The target is a thioredoxin-dependent peroxiredoxin from Gammaproteobacteria.

Target sequence: MGRQSPIRIGKRVPSLAGITDSGDVLKSDTLLNQWVVIYFYPRDSTPGCTSEAVDFGKLAPRFRKLGCTIVGVSRDSVASHARFREKHALPFTLVADTDETWCTAFDVIHEKVLYGKRHLGVVRSTFLIDPQGVLRAEWRGVKVTGHAQAVLDALQDARKNAG

Starting binder sequence: GLSIEEIKKIVNDRYDDIQDFLYDVLVVLELMQKEEGSEEIKEAIKEVEELQYEVARVHKRIMAILSQ

Predicted starting complex, target first:
């Protein structure tokens, strides 16, 4: 039996607010009337998280052409996000979820155990949300390579089937 | 025999697994550093960070070879 999630495919995602890499407040309600990809990653500037962000960045014009905005989320600070975005010229917003509000709403923080140590960590996850704020696809425990393209493909399919 | 595309997928999947494992090791070392703080733990953290980038460099080289 699968874990009960606070969000579910076919249901509206909760309204959220977060501080971005620029220091501004992003309210999720401002993302309505367009498709949205929200992806969660463990930490700025690691090779895996860098590769994922760059992959989404390379595909961002194609997402934009399909009426879709990309938002990256991690628990890193505003300052860390600003440096990460600038260094890699990322063309999308990063939310500094230091209080874990977004992570908790999407149920992406889970226990990991290594060498007998327990810690709560962000599980690499991605969510595709339609213009009405309804969750249409989710990926949890994501392998980075090929992922951004898979999300783009799912967006294309979801747009066709939304008829 | 495996196709080139099947080989690429295997290499990419195992690379992602390695990076996930190294990240988890790094987190554990950082927890130990907060609890005990030592020069040996600091050095180990740096070594794991260096290893993450070396694994990334080798992966890029392997993918370039497989794309020839």
């Amino acid at each position: 039996m699968g874990r009960q999630s606070p969000i579910r495919i076919g249901k509206r995602v909760p309204s959220l607010a977060g501080i971005t890499d620029s220091g501004d407040v992003l309210k999720s309600d401002t993302l309505l009337n367009q498709w949205v990809v929200i992806y969660f990653y463990p930490r700025d500037s690691t090779p895996g998280c860098t590769s994922e962000a760059v992959d989404f960045g390379k595909l961002a014009p194609r997402f934009r052409k399909l009426g879709c905005t990309i938002v990256g989320v991690s628990r890193d600070s505003v300052a860390s996000h600003a440096r990460f975005r600038e260094k890699h010229a990322l063309p999308f917003t990063l939310v500094a979820d230091t209080d874990e509000t977004w992570c908790t709403a999407f149920d992406v923080i889970h226990e990991k155990v290594l060498y007998g140590k327990r810690h709560l960590g962000v599980v690499r996850s991605t969510f595709l949300i339609d213009p009405q704020g309804v969750l249409r696809a989710e990926w949890r425990g994501v392998k980075v390579t090929g992922h951004a393209q898979a999300v783009l493909d799912a967006l294309q399919d979801a747009r066709k089937n939304a008829g | 025999g495996l196709s080139i595309e099947e080989i690429k997928k295997i290499v990419n999947d195992r690379y992602d697994d390695i990076q996930d494992f190294l990240y988890d090791v790094l987190v554990v070392l950082e927890l130990m550093q907060k609890e005990e703080g030592s020069e040996e733990i600091k050095e180990a953290i740096k070594e794991v960070e260096e290893l993450q980038y070396e694994v990334a460099r080798v992966h890029k080289r392997i993918m370039a070879i497989l794309s020839q």

Every structure and every effect on binding described here came from computation, not from experiment.

## Mutant 1: Y23->D

Y23, on the binder's first helix, lay against the target's P42, R43 and T46. The predicted effect of Y23->D was an impairment, and the starting design was kept. The mutant could not be placed reliably on the target. Aspartate might have paired with R43, but a short, charged side chain was probably a poor replacement for the ring's nonpolar surface.

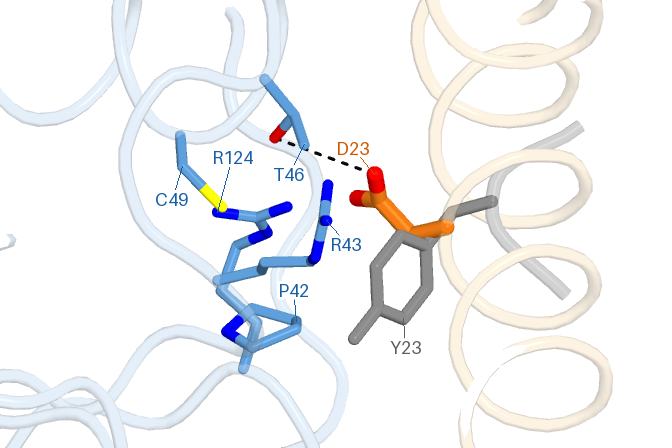
Y23->D beside the target's P42, R43 and T46, with the old side chain gray, the new one orange and target residues blue. Here and below, any dashes link polar atoms that lie close in one sampled model; a bond that most other predictions lack is treated as absent in the text.

## Mutant 2: D16->N, F21->P, D24->E

All three substitutions fell in the first helix. D16 touched the target's K143 and V144 and hydrogen-bonded to T145 and the backbone of V144 and T145. F21 grazed the target's L114 and Y115, and D24 formed a salt bridge with its K112. The complex was predicted to be far looser than with the starting design, and no convincing binding mode emerged. A proline in mid-helix is an obvious suspect, though the other changes may have contributed.

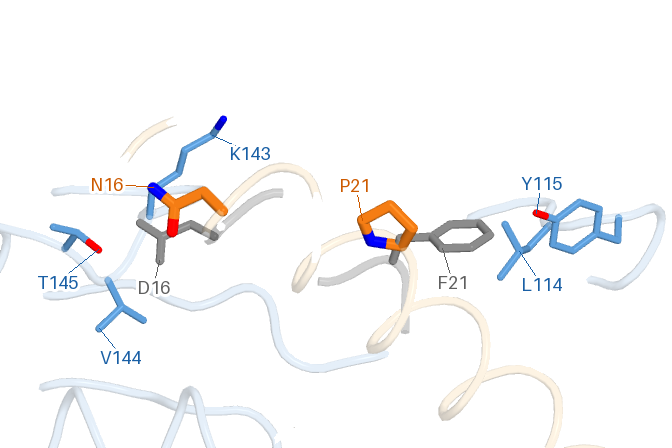
D16->N and F21->P with the target's L114, Y115, K143, V144 and T145.

## Mutant 3: Q19->W

Q19, also in the first helix, rested on P47, a helical residue of the target. Predicted binding after Q19->W was far worse than that of the starting design, with no dependable placement. I suspect there was too little room for an indole between the helix and the target.

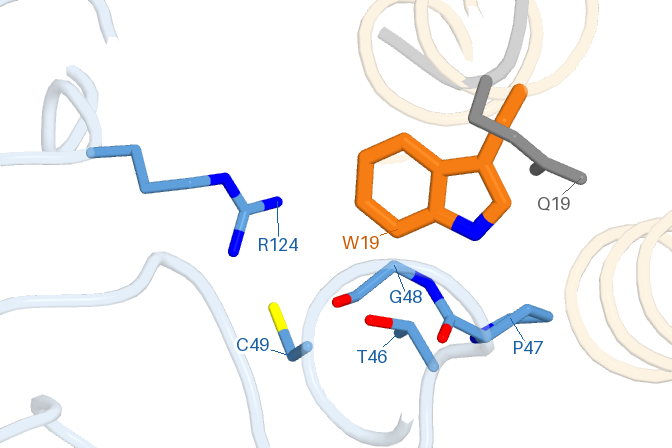
Q19->W near the target's T46, P47, G48 and R124.

## Mutant 4: Q52->M

Q52 reached the target's P47 from the binder's second helix. The calculations suggested that Q52->M strengthened binding, and this became the best design so far. M52 kept the same partner. A proline ring offers mostly hydrocarbon surface, so a flexible, nonpolar methionine plausibly suited it better than an amide did.

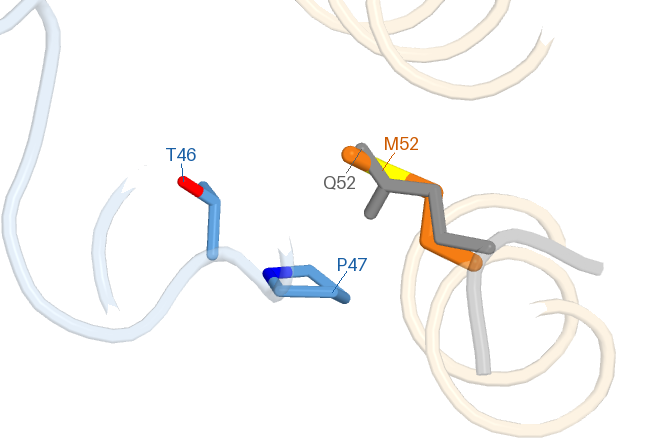
Q52->M beside the target's T46 and P47.

## Mutant 5: N12->F, D16->E, E35->N

The binder's N12 touched the target's T145, D16 hydrogen-bonded to that same threonine, and E35, further along the first helix, paired with the target's K117. With these substitutions, the binder's hold was expected to loosen greatly, and the best design so far stood. The position of the binder became uncertain. Glutamate kept the charge at position 16 but may have been too long for the hydrogen bonds, although the added ring or the removed E35 charge could equally have mattered.

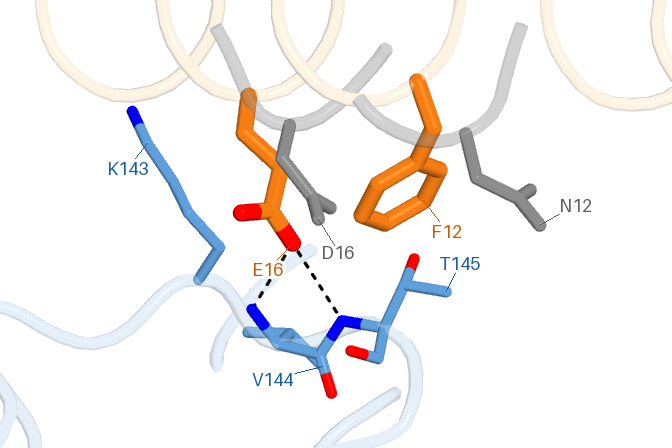
D16->E and N12->F with the target's K143, V144 and T145.

## Mutant 6: V27->Y, M52->Q

The binder's V27 sat against H119 on a target strand, and M52 against the target's P47. The forecast for the pair was a large impairment, with no trustworthy model of the complex. Restoring Q52 presumably gave up the earlier gain, but the starting design had docked with glutamine there. That pointed to Y27, perhaps too bulky for the space beside H119.

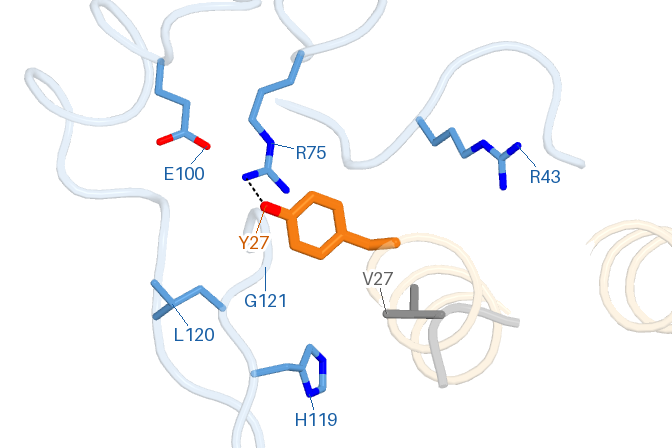
V27->Y among the target's R43, H119, L120 and G121.

## Mutant 7: Q19->M, Y53->L

Both binder residues touched the target's P47, and Y53, in the second helix, also hydrogen-bonded to the backbone of its S45. The modelled complex was looser than with the best design so far. M19 still met P47, whereas L53 only brushed it and could make no side-chain hydrogen bond. The cost could have come from those losses or from removing the amide at position 19.

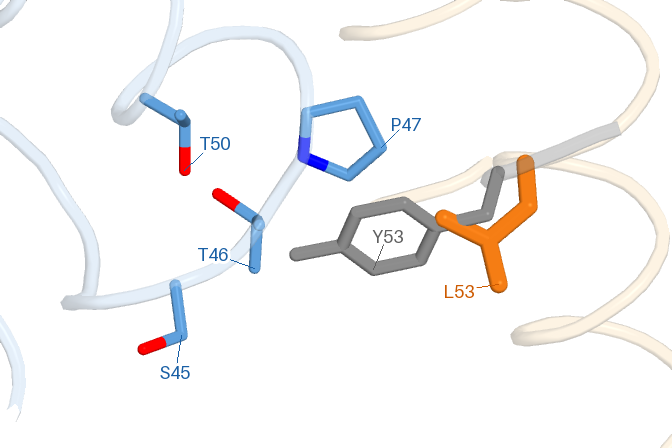
Y53->L beside the target's S45, T46, P47 and T50.

## Mutant 8: A56->V

A56, on the binder's second helix, only just reached the target's P47. Computed binding after A56->V was on par with that of the best design so far, so the substitution was not adopted. Valine did make fuller contact with the proline, but that little extra surface apparently counted for little here.

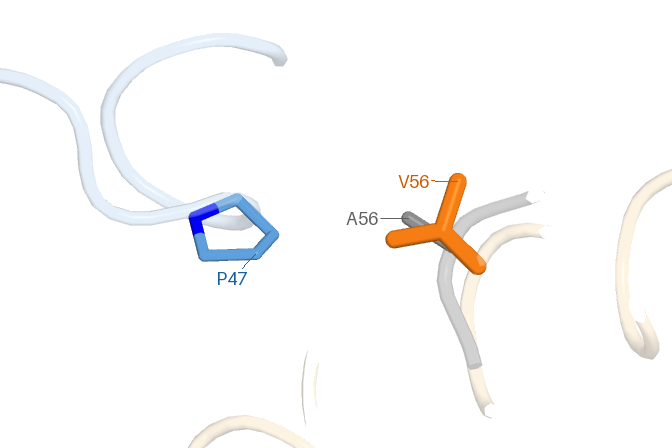
A56->V next to the target's P47.

## Mutant 9: Q19->L, M52->D

Q19 and M52 met the target's P47 from the binder's two helices. Replacing them with leucine and aspartate was predicted to weaken binding, and neither was kept.

Both new residues touched P47, and L19 also reached the target's G48 and V144, but the binder shifted. Its Y15 gained a hydrogen bond to the target's S51, and Y15 and D16 settled against T145. Meanwhile, binder residues D17, Y23 and V28 lost their respective contacts with K143, R43 and L114. The new contacts seemingly did not repay those losses, and a carboxylate against proline was probably unfavorable too.

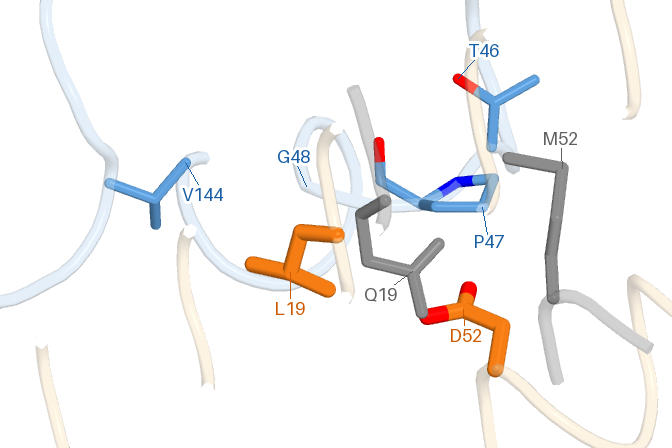
Q19->L and M52->D with the target's T46, P47, G48 and V144.

## Mutant 10: M32->S

M32, in the binder's first helix, made only glancing contact with the target's K117. With serine there, the modelled hold on the target loosened, and methionine stayed. S32 grazed K117 just as lightly, so the contacts did not explain the result. Serine's lower helix propensity is one possibility.

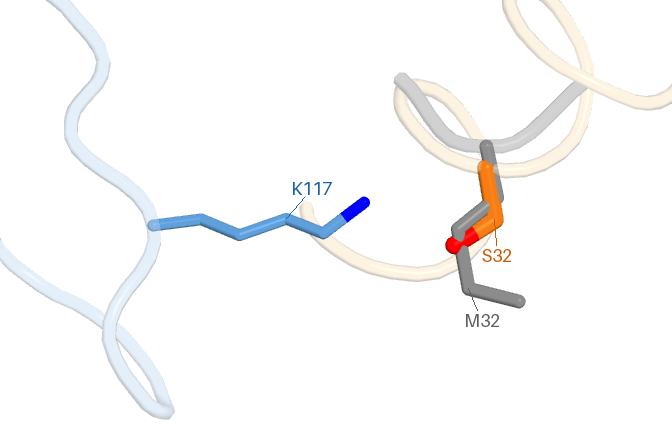
M32->S near the target's K117.

## Mutant 11: D16->Q, D17->W

The binder's D16 hydrogen-bonded to the target's T145, and its neighbor D17 formed a salt bridge with the target's K143. The prediction for this pair was a severe impairment, and the binder found no well-defined position. Two negative charges had been removed from beside a lysine and a large ring added, any of which might have disrupted the hold on this target loop.

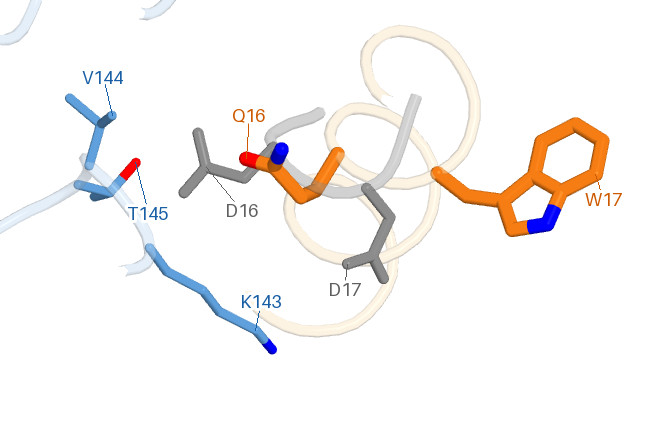
D16->Q and D17->W facing the target's K143, V144 and T145.

## Mutant 12: D16->V, V25->W, M32->Y

Along the binder's first helix, D16 engaged the target loop from K143 to T145, V25 skimmed the target's L114 and Y115, and M32 skimmed its K117. The complex was expected to be much looser than with the best design so far, and it could not be modelled with confidence. Valine cannot make aspartate's side-chain hydrogen bonds, and the two aromatics may have crowded the interface. The effects could not be separated.

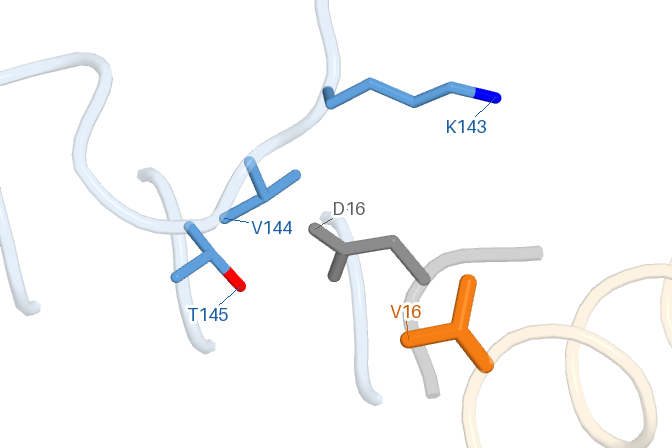
D16->V beside the target's K143, V144 and T145.

## Mutant 13: Y23->L, A56->V

The binder's Y23 covered the target's P42, R43 and T46, while A56 lay at the edge of its P47. Predicted binding after both substitutions was better, and this mutant became the best design so far.

L23 kept P42 and R43 but let go of T46, and V56 pressed against P47. Elsewhere, the binder's D20 gained a salt bridge with the target's R124, and F21 settled onto its L114. Since A56->V alone had made no appreciable difference, leucine was the likelier cause, possibly helped by the valine. Unlike aspartate, it kept position 23 nonpolar, and its smaller size may have let the helix sit closer.

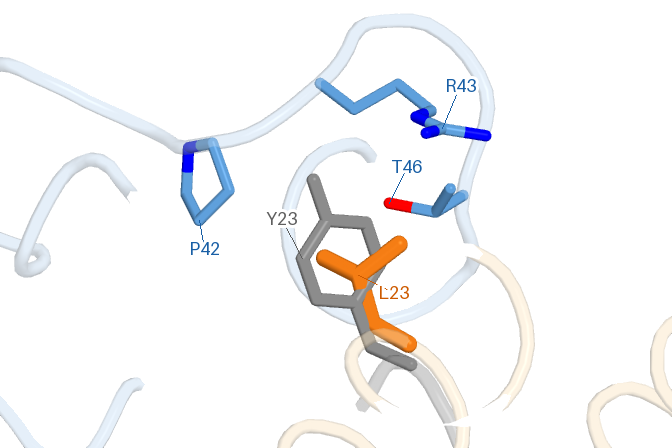
Y23->L against the target's P42, R43 and T46.

## Mutant 14: Q19->M, L23->E, V56->K

The binder's Q19 and V56 both contacted the target's P47, and L23 lay on its P42 and R43. The calculations indicated that these substitutions greatly weakened binding, leaving no credible docked structure. Two nonpolar contacts had become charged at once. The result echoed Y23->D, though K56 and M19 could share the blame.

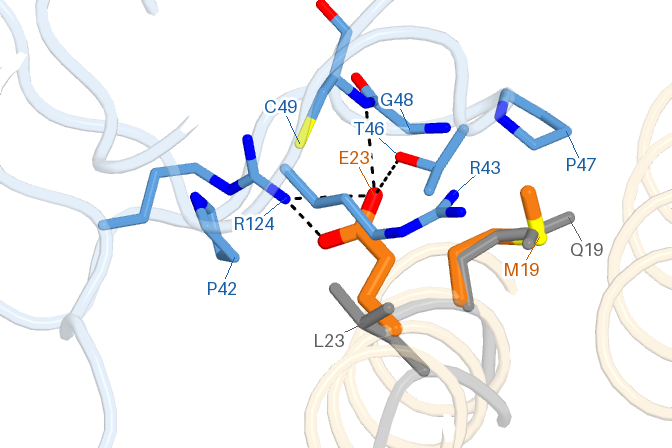
L23->E and Q19->M with the target's P42, R43, T46, P47 and R124.

## Mutant 15: D17->E, E49->R, Y53->N

D17 paired with the target's K143. In the binder's second helix, E49 had no lasting target contact, and Y53 touched the target's P47 and hydrogen-bonded to its S45 backbone. With all three replaced, the binder's hold was predicted to tighten, and the trio was carried into the best design so far.

E17 kept the salt bridge and also lay against K143, plausibly thanks to its extra methylene. The other changes looked unhelpful: R49 put a positive charge near the target's R43, and N53 lost the hydrogen bond and hardly reached P47. No single substitution could be credited, but the tyrosine was evidently dispensable in this setting.

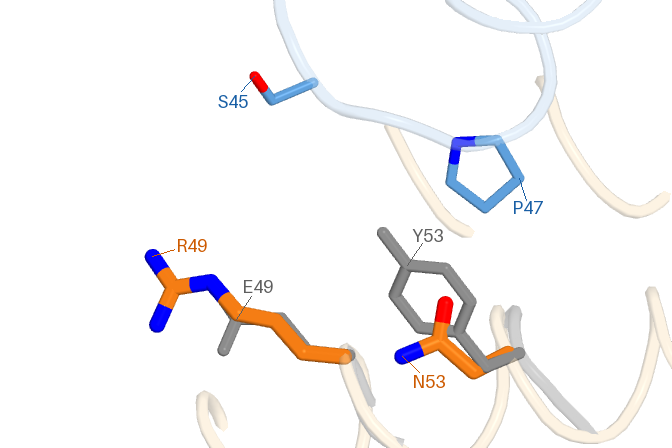
Y53->N and E49->R near the target's S45 and P47.

## Mutant 16: Q19->G, D24->S, E35->L

In the binder's first helix, Q19 rested on the target's P47, D24 paired with its K112, and E35 by now only brushed its K117. The computed outcome was a large impairment, with no reliable binding mode, and the best design so far was retained. Glycine removed a contact and may have destabilized the helix, while serine gave up a salt bridge. Either could have been costly, and L35 could not be excluded.

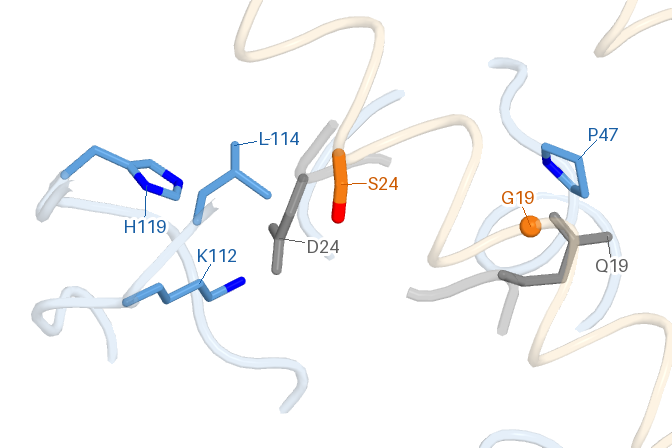
D24->S and Q19->G with the target's P47, K112, L114 and H119.

## Mutant 17: I18->T

I18, in the binder's first helix, had no persistent contact with the target. The complex bearing I18->T was predicted to be tighter than with the best design so far, and the substitution was kept. T18 made no lasting target contact either, so any effect was presumably indirect, perhaps through the packing of the binder's own helices.

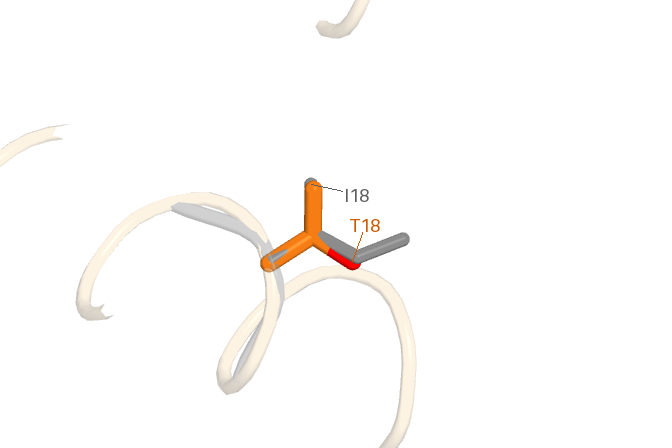
I18->T, with no target residue near enough to be drawn.

## What the target wants from a binder

The best design overall carried D17->E, I18->T, Y23->L, E49->R, Q52->M, Y53->N and A56->V. It had a confidently modelled interface and was predicted to bind far better than the starting design.

Final binder sequence: GLSIEEIKKIVNDRYDETQDFLLDVLVVLELMQKEEGSEEIKEAIKEVRELMNEVVRVHKRIMAILSQ

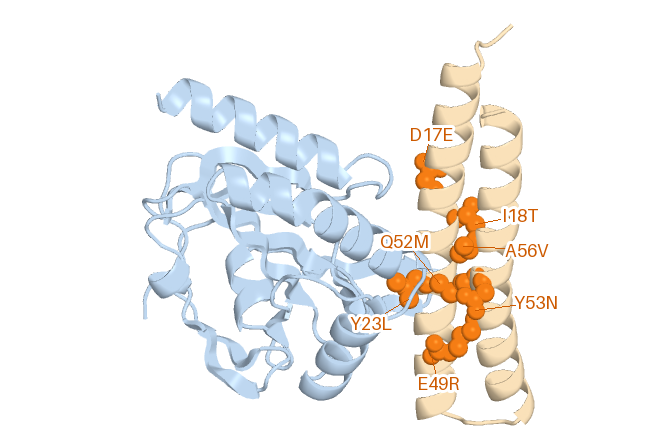
The final complex, with the target pale blue, the binder pale orange and side chains that differ from the start as orange spheres.

The predictions favored a long first helix presenting acidic side chains to the target's basic ones: binder E17 to K143, D20 to R124, D24 to K112, E30 to R43 and E35 to K117. They also favored keeping the binder's D16, which hydrogen-bonded to the target's V144 and T145. Every mutant that replaced it fared far worse, though always with other substitutions present.

Between these polar contacts, the models favored nonpolar side chains, mostly of modest size. The binder's L23 lay on the target's P42 and R43, F21, V25 and V28 on its L114, and V27 and L31 on its H119. Around the target's P47, the preferred arrangement was glutamine at binder position 19 and methionine at 52, with valine accepted at 56. M32 and T18 were also favored, for reasons their contacts did not reveal.

The predictions argued against acids at binder position 23, large aromatics at 19 or 27, and serine at 32. On evidence from combined substitutions only, they also discouraged charges at 52 or 56 and proline or glycine within the first helix.